A surface that mixes exposed leucines with charged side chains poses a double problem: a binder must cover the hydrophobic groups while leaving the neighboring charges paired or in water. The site studied here, on an HNH nuclease domain-containing protein from Mycobacteriales, was such a surface. Binding was never measured, and every structure and outcome below is a computed prediction.

Target sequence: MTEIIIDGETVPLQMGRERRLFPAHLRKAIILRDETCIKCGAPPSHTQVHHIQHWTDDGNTDLDNGCLLCQRCHTQVHHHGWDILLGYDRHPWLIPPADIDPQRRALPAHNRRTMRLDDAA

Starting minibinder, 79 residues: SERERREAIKLLIIIFKEKLRIIKKEPEKSRGRLELAVEIMESGKLNPKKVLKVKKKVEKAKASEFAKYMQELIDILEN

Modelled complex:
Amino acid sequence: MTEIIIDGETVPLQMGRERRLFPAHLRKAIILRDETCIKCGAPPSHTQVHHIQHWTDDGNTDLDNGCLLCQRCHTQVHHHGWDILLGYDRHPWLIPPADIDPQRRALPAHNRRTMRLDDAA
Amino acid sequence: SERERREAIKLLIIIFKEKLRIIKKEPEKSRGRLELAVEIMESGKLNPKKVLKVKKKVEKAKASEFAKYMQELIDILEN
Repeated sequence: MTEIIIDGETVPLQMGRERRLFPAHLRKAIILRDETCIKCGAPPSHTQVHHIQHWTDDGNTDLDNGCLLCQRCHTQVHHHGWDILLGYDRHPWLIPPADIDPQRRALPAHNRRTMRLDDAA
Repeated sequence: SERERREAIKLLIIIFKEKLRIIKKEPEKSRGRLELAVEIMESGKLNPKKVLKVKKKVEKAKASEFAKYMQELIDILEN
């Protein structure tokens, strides 16, 4: 369901489960938040917005359920056991697979950390 | 729904306030952040008359003014 409100109108900032793809306005908000690929720091032009919780697992196409990943990092997340979660700070965090960090300690998104993860696949 | 709208606005306020802090620390590098915030407000059609007024100010803004105009966008979201 999408509504637009002007001077008290509904803003279409969340689109719920009706869409599998992030529309332009949600993409812009996620770009403002993440600024780069959350894993490796690639610029937004090299990224797509990906669901943190997939829509088939009740994941919504919403501002708090999307994050920026370049294609390489998206592949690494899905094939090498990384998880992504939205922290209480409302930012994405990366959970490495146990073979990279046995304690699976959450790492902040690239724009909020100094450690490089682009070779951790 | 009206509840979903209020939640979306709350999330956007959080993001804008975090970027305001960055804009204050590095104003010369923040034109893109402020311009993107204007674009988000335009796309959402949230109070377009007020957003257009801020947009015109941002087009002429110096870096020292970016924090002020980001705050104006936050005020629109909060009111």

The binder presented two helices to the site. Its Ile15, Phe16, Leu36 and Ile40 gathered around target Leu32, while its Leu11 and Ile15 met target Leu63. Among the polar contacts, binder Lys19 and Arg33 formed salt bridges with target Glu35, binder Glu39 paired with target Lys28, and binder Glu18 hydrogen-bonded to target His91. Each variant was built from and compared with the best design so far, called the reference. All mutations were in the binder.

One would expect the R5L+I15L+E18Y variant, compared with the starting design, to bind far more weakly. In the first helix, Arg5 had grazed target Ile5, Ile15 had rested against target Leu32, Arg33 and Leu63, and Glu18 had bonded to target His91. The variant could not be placed reliably. Altered branching at position 15 or a bulky ring at 18 may have spoiled the fit.

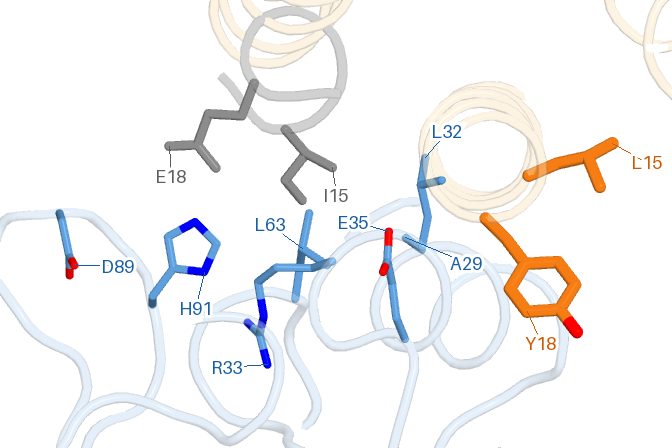
I15L and E18Y overlaid on the earlier pose near target Leu32, Arg33, Leu63 and His91, with old side chains gray, new ones orange and target residues blue. The close-ups each come from a single predicted structure, whose polar contacts are dashed; the description keeps to bonds found in a majority of the models.

The A8F+K10E+G44Y variant's engagement with the target likely intensified. The pose shifted, and where Ala8 had touched target Leu13, Phe8 lay against target His25, Leu26, Ala29 and Leu63. Tyr44, at the end of the second helix, also reached His25, and binder Ser43 gained contact with target Lys28. Position 10 made no lasting contact before or after. The rings plausibly covered more nonpolar surface, although no mutation was tested alone. All three were carried forward in the new reference.

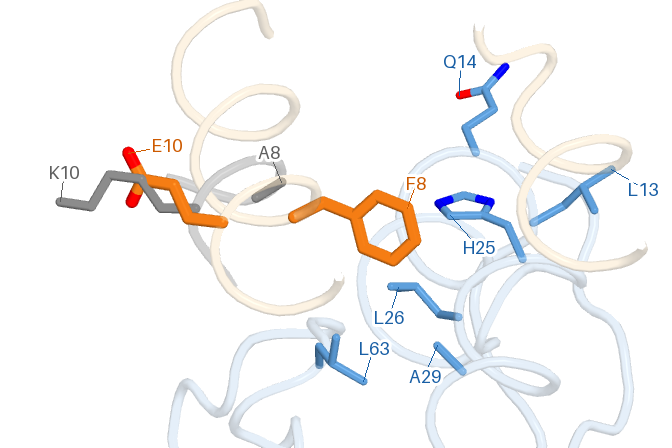
A8F and K10E, with target Leu13, His25, Leu26, Ala29 and Leu63.

For binding to the target, K25E+I40W was predicted to be strongly detrimental. Binder Lys25 had no stable target partner, whereas Ile40, in the second helix, had fitted against target Lys28, Ala29 and Leu32. No dependable pose emerged, perhaps because tryptophan was too large for the space that isoleucine had filled.

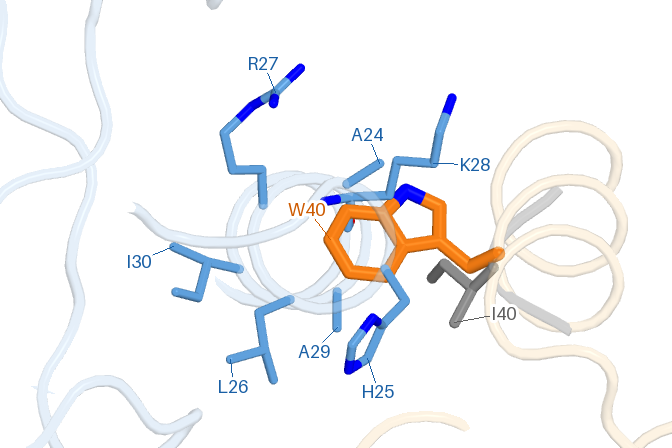
I40W overlaid on the earlier pose, beside target His25, Lys28 and Ala29.

After E18H+R21L, the binder likely bound about as before. His18 lost the glutamate's hydrogen bond but lay against target His91, Arg112 and Leu117. Leu21 brushed that same leucine, where Arg21 had made no regular contact. The added packing may have offset the missing bond. Neither mutation was kept.

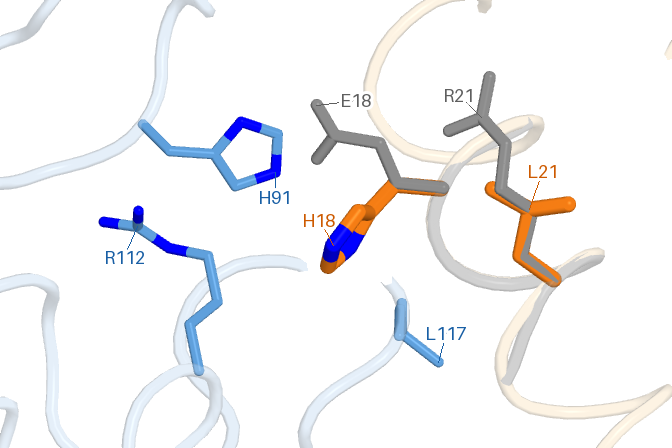
E18H and R21L near target His91, Arg112 and Leu117, with the old binder overlaid on the new pose.

One would expect L11V+I15M to bind much more weakly than the reference. Both original side chains had touched target Leu63, and neither replacement did: Val11 met target Arg90, and Met15 retained only target Leu32 and Arg33. Binder Phe8 also lost target His25, while binder Ser43 traded packing against target Lys28 for a hydrogen bond. Uncovering Leu63 at both positions at once was a plausible cost.

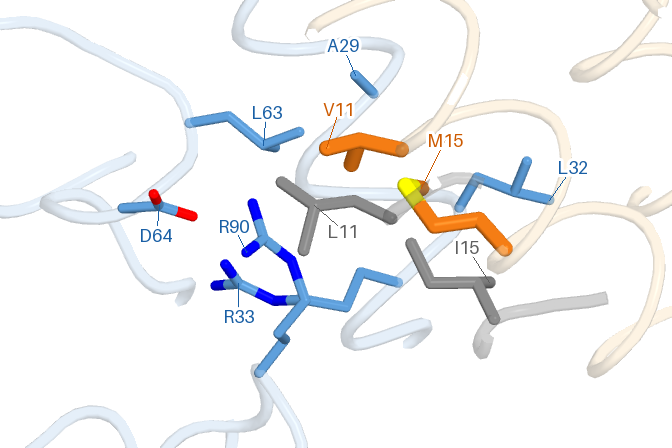
L11V and I15M, with target Leu32, Arg33, Leu63 and Arg90.

With L11D+E18F+E39F, predicted engagement faded sharply, and the binder found no convincing placement. Aspartate put a charge where Leu11 had covered target Leu63, and the phenylalanines could replace neither the hydrogen bond to target His91 nor the salt bridge to target Lys28. Any of these mismatches could have contributed.

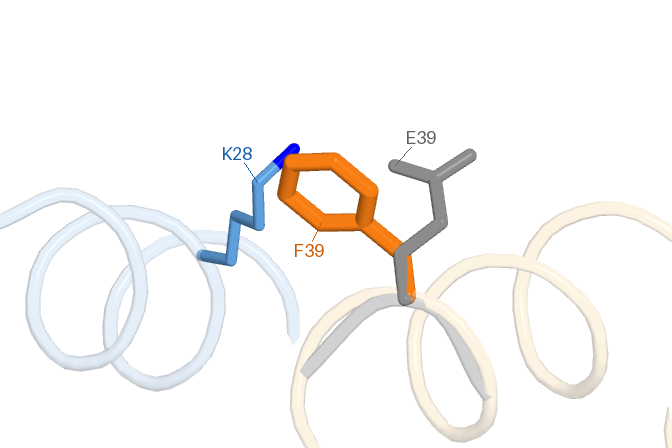
E39F overlaid on the earlier pose, beside target Lys28.

The combination F8S+L12Q+E39L was highly detrimental to modelled binding. The binder adopted a different pose, with Ser8 hydrogen-bonded to target Asp89. Gln12 bonded to target His91, whereas Leu12 had skimmed target Ala29 and Leu63, and Leu39 met target Met1 and Arg90. Losing both the Phe8 ring and the Glu39 salt bridge may have released the original arrangement, and the new hydrogen bonds evidently did not compensate.

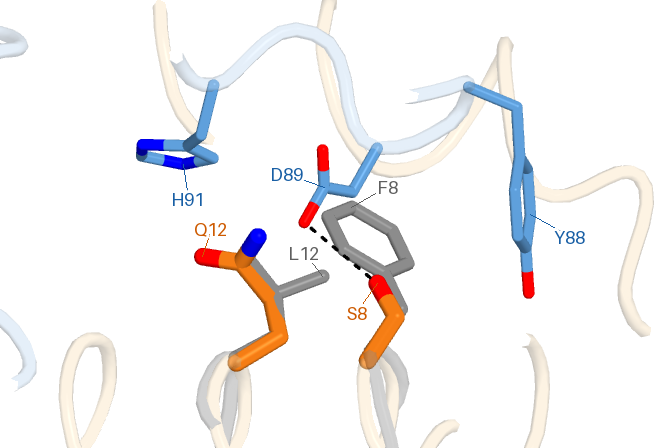
F8S and L12Q near target Tyr88, Asp89 and His91, with the old binder overlaid on the new pose.

After L12M+I14V, the binder was predicted to bind far more loosely. Met12 settled against target Ala29, which Leu12 had only grazed, and neither isoleucine nor valine at position 14 held a persistent contact. These small changes in the first helix did not explain so large a loss.

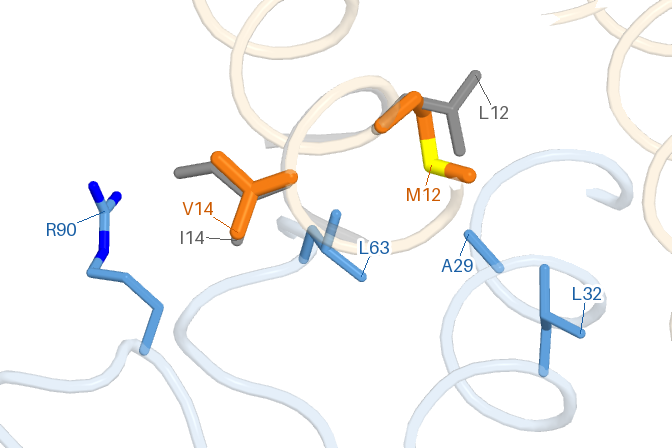
L12M and I14V, with target Ala29, Leu32, Leu63 and Arg90.

The L11D+A37Y+E39I variant would be expected to bind far more weakly than the reference. With no trustworthy pose, only the old contacts offered clues. A charge again replaced the leucine beside target Leu63, and target Lys28 again lost its acidic partner. Tyrosine may also have crowded target Leu32, which the small Ala37 had just reached.

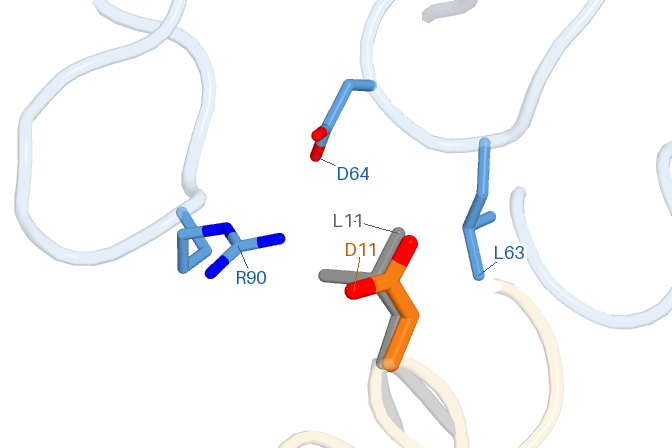
L11D overlaid on the earlier pose, near target Leu63, Asp64 and Arg90.

The L11I+R21E+Y44G variant's predicted engagement remained roughly steady. Ile11 preserved the contact with target Leu63 and added target Arg90, while position 21 still had no regular partner. Gly44 gave up most of the contact with target His25. This suggested that the tyrosine was dispensable, unless the other mutations masked its loss. The reference was retained.

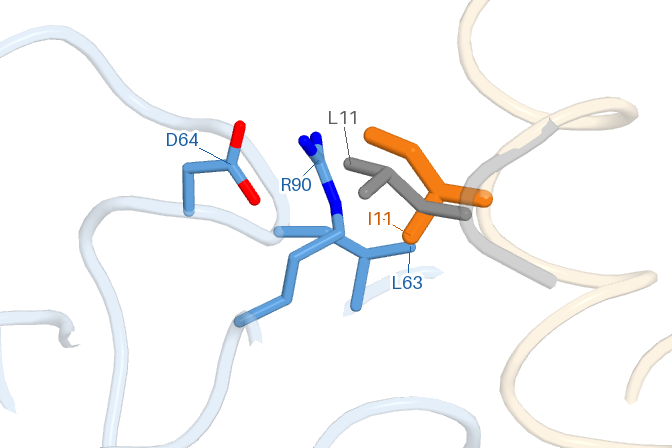
L11I, with target Leu63, Asp64 and Arg90.

For computed binding, F8Q+I22E+S43I was detrimental. Gln8 made only glancing contacts where phenylalanine had packed broadly. Ile22 had lain against target Met115 and Leu117, but Glu22 sat near target Glu35, where like charges probably repelled. Ile43 still touched target His25 and Lys28, without serine's hydrogen bond to the His25 backbone. Binder Lys19 also lost its bond to the backbone of target Arg33, and the binder's own Arg33 left target Leu32.

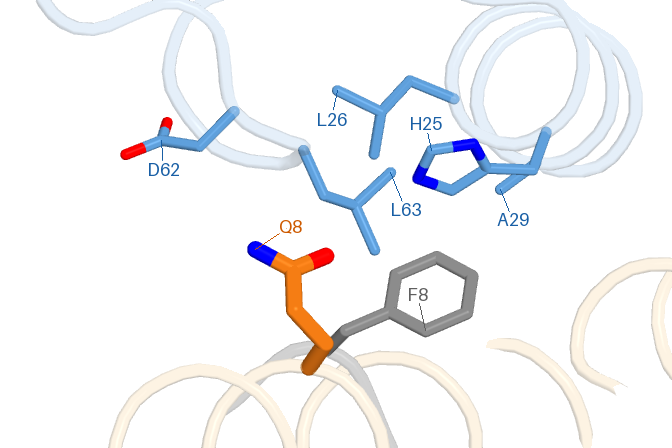
F8Q, with target His25, Leu26, Ala29, Asp62 and Leu63.

After F8M+F16Y+R21K, the modelled binder held on more loosely. Met8 maintained none of the ring's contacts, whereas Tyr16 still met target Leu32 and Lys21 merely brushed target Ala121. Binder Ser43 switched from packing to hydrogen bonding with target Lys28. The clearest loss was at position 8, suggesting that a flexible hydrophobic chain could not stand in for a flat ring.

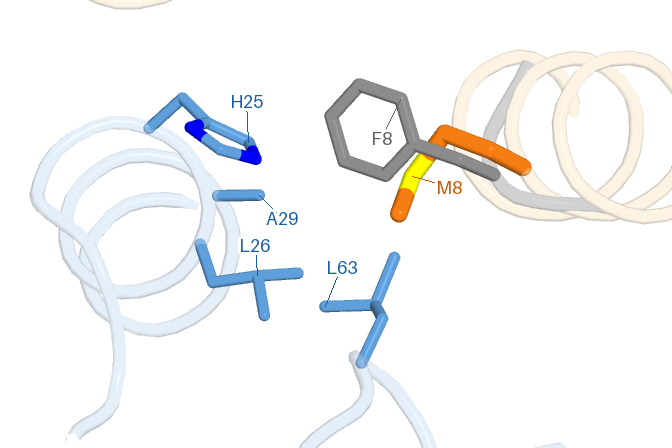
F8M, with target His25, Leu26, Ala29 and Leu63.

One would expect F8M+F16S+I22M to bind much more weakly than the reference. The mutations disturbed hydrophobic contacts all along the first helix: Phe8 around target Leu26, Phe16 on target Leu32, and Ile22 on target Met115 and Leu117. The resulting pose was too uncertain to interpret, but small, polar Ser16 may have compounded the loss of Phe8 by exposing Leu32.

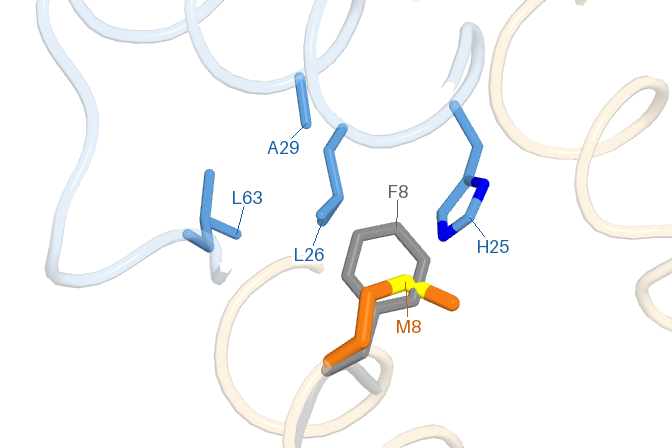
F8M overlaid on the earlier pose, near target His25, Leu26, Ala29 and Leu63.

The I14A+R33A variant's engagement fell steeply in the prediction, leaving no well-defined complex. Ile14 had lacked a consistent partner, but binder Arg33, in the second helix, had both leaned on target Leu32 and paired with target Glu35. Arginine can serve both roles through its long chain and charged tip, so its removal was the likelier cause.

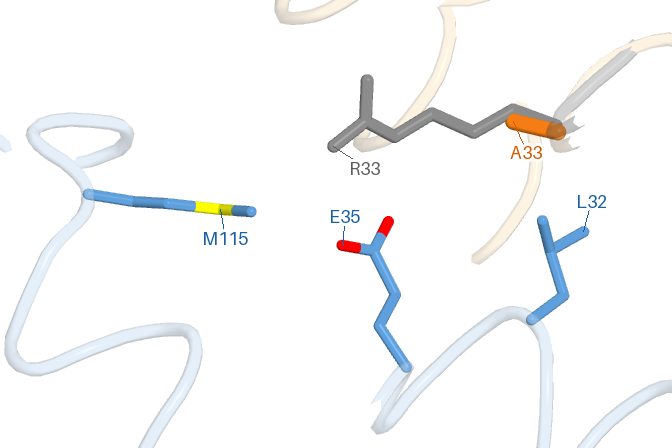
R33A overlaid on the earlier pose, near target Leu32, Glu35 and Met115.

For binding to the target, L11R+E18M+A37E was predicted to be severely detrimental. No reliable placement was found. In the old pose, the new charges at positions 11 and 37 would have adjoined target Leu63 and Leu32, respectively, and methionine would have removed the glutamate's bond to target His91. The cost of stripping water from those charges was one possible explanation.

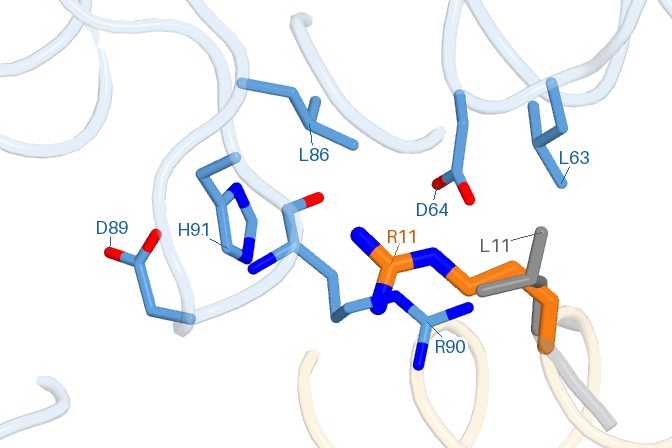
L11R overlaid on the earlier pose, near target Leu63, Asp64, Asp89 and Arg90.

After L11M+F16M+E18Q, looser binding was expected. Met11 kept target Leu63 and added target Asp64, and Gln18 preserved the hydrogen bond to target His91, but Met16 scarcely reached target Leu32. The pose shifted, with binder Phe8 losing target His25 and Leu26, and binder Arg33 losing target Leu32. The Phe16 ring may therefore have helped to seat both helices.

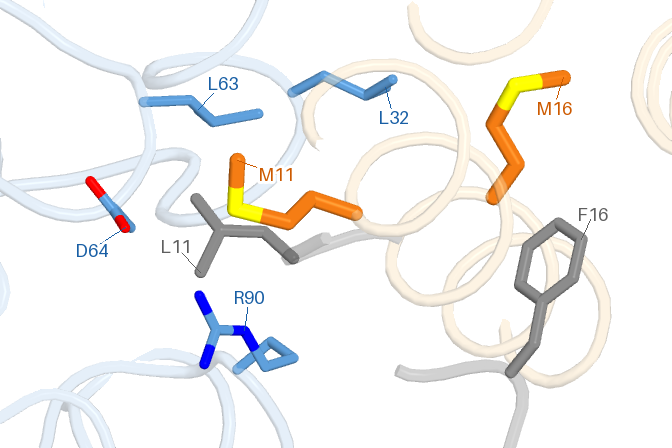
L11M and F16M, with target Leu32, Leu63, Asp64 and Arg90.

One would expect the L11G+R21W variant, compared with the reference, to bind more tightly. Gly11 had only faint contact with target Leu63 and Arg90, and Trp21, like the arginine before it, had no stable partner. Binder Ile14 now lay against target Arg90, while Phe8 lost target Leu63. Removing the leucine side chain might have let the first helix settle differently, but the contacts did not clearly explain the gain. Both mutations entered the reference.

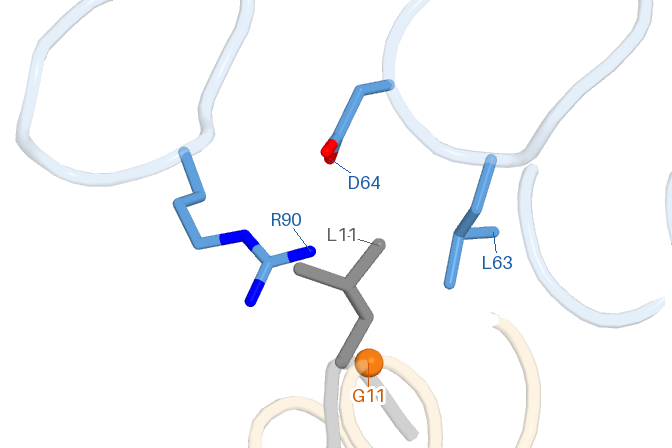
L11G, with target Leu63, Asp64 and Arg90.

With L36M+E39Y+S43T, predicted engagement faded greatly relative to this new reference. Along the second helix, Leu36 had nestled against target Lys28, Ile31 and Leu32, Glu39 had paired with that lysine, and Ser43 had bonded to the backbone of target His25. The variant gave no credible pose. Tyrosine could not supply the salt bridge, though the two subtler changes in shape may also have mattered.

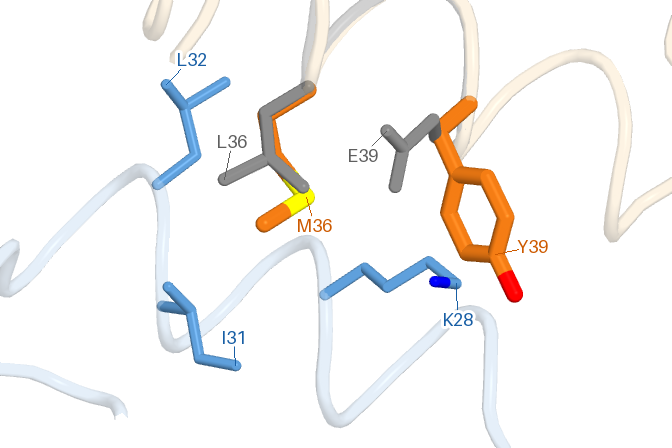
L36M and E39Y overlaid on the earlier pose, near target Lys28, Ile31 and Leu32.

The best design overall carried A8F+K10E+L11G+R21W+G44Y. It was predicted to bind far better than the starting design, and its interface was modelled with confidence.

Final sequence: SERERREFIEGLIIIFKEKLWIIKKEPEKSRGRLELAVEIMESYKLNPKKVLKVKKKVEKAKASEFAKYMQELIDILEN

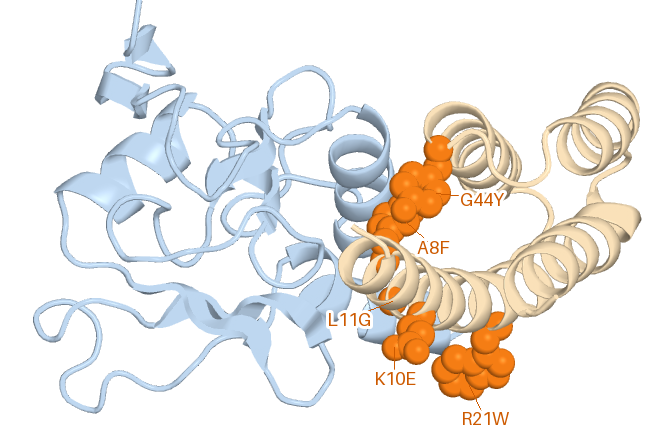
The whole final complex, with the target pale blue, the binder pale orange and the side chains that differ from the start as orange spheres.

Taken together, the predictions favored a close hydrophobic fit around target Leu32, supplied by aliphatic Ile15, Leu36 and Ile40 and aromatic Phe16. They also favored a ring at binder position 8, over target His25, Leu26 and Ala29. Binder Ile14 and Ile22 extended the packing to target Arg90 and Met115, respectively. The preferred polar partners were basic Lys19 and Arg33 for target Glu35, acidic Glu39 for target Lys28, and the small Ser43 hydroxyl for the backbone of target His25. Binder positions 18 and 44 appeared more adaptable, accepting histidine and glycine, respectively, and position 11 accommodated leucine, isoleucine or glycine.

The predictions disfavored variants that removed the Phe8 or Phe16 ring, put a charge at binder position 11, 22 or 37, added bulk at 37 or 40, or gave up the salt bridges at 33 or 39. Because mutations always came in groups, each of these preferences remained an inference about the individual position.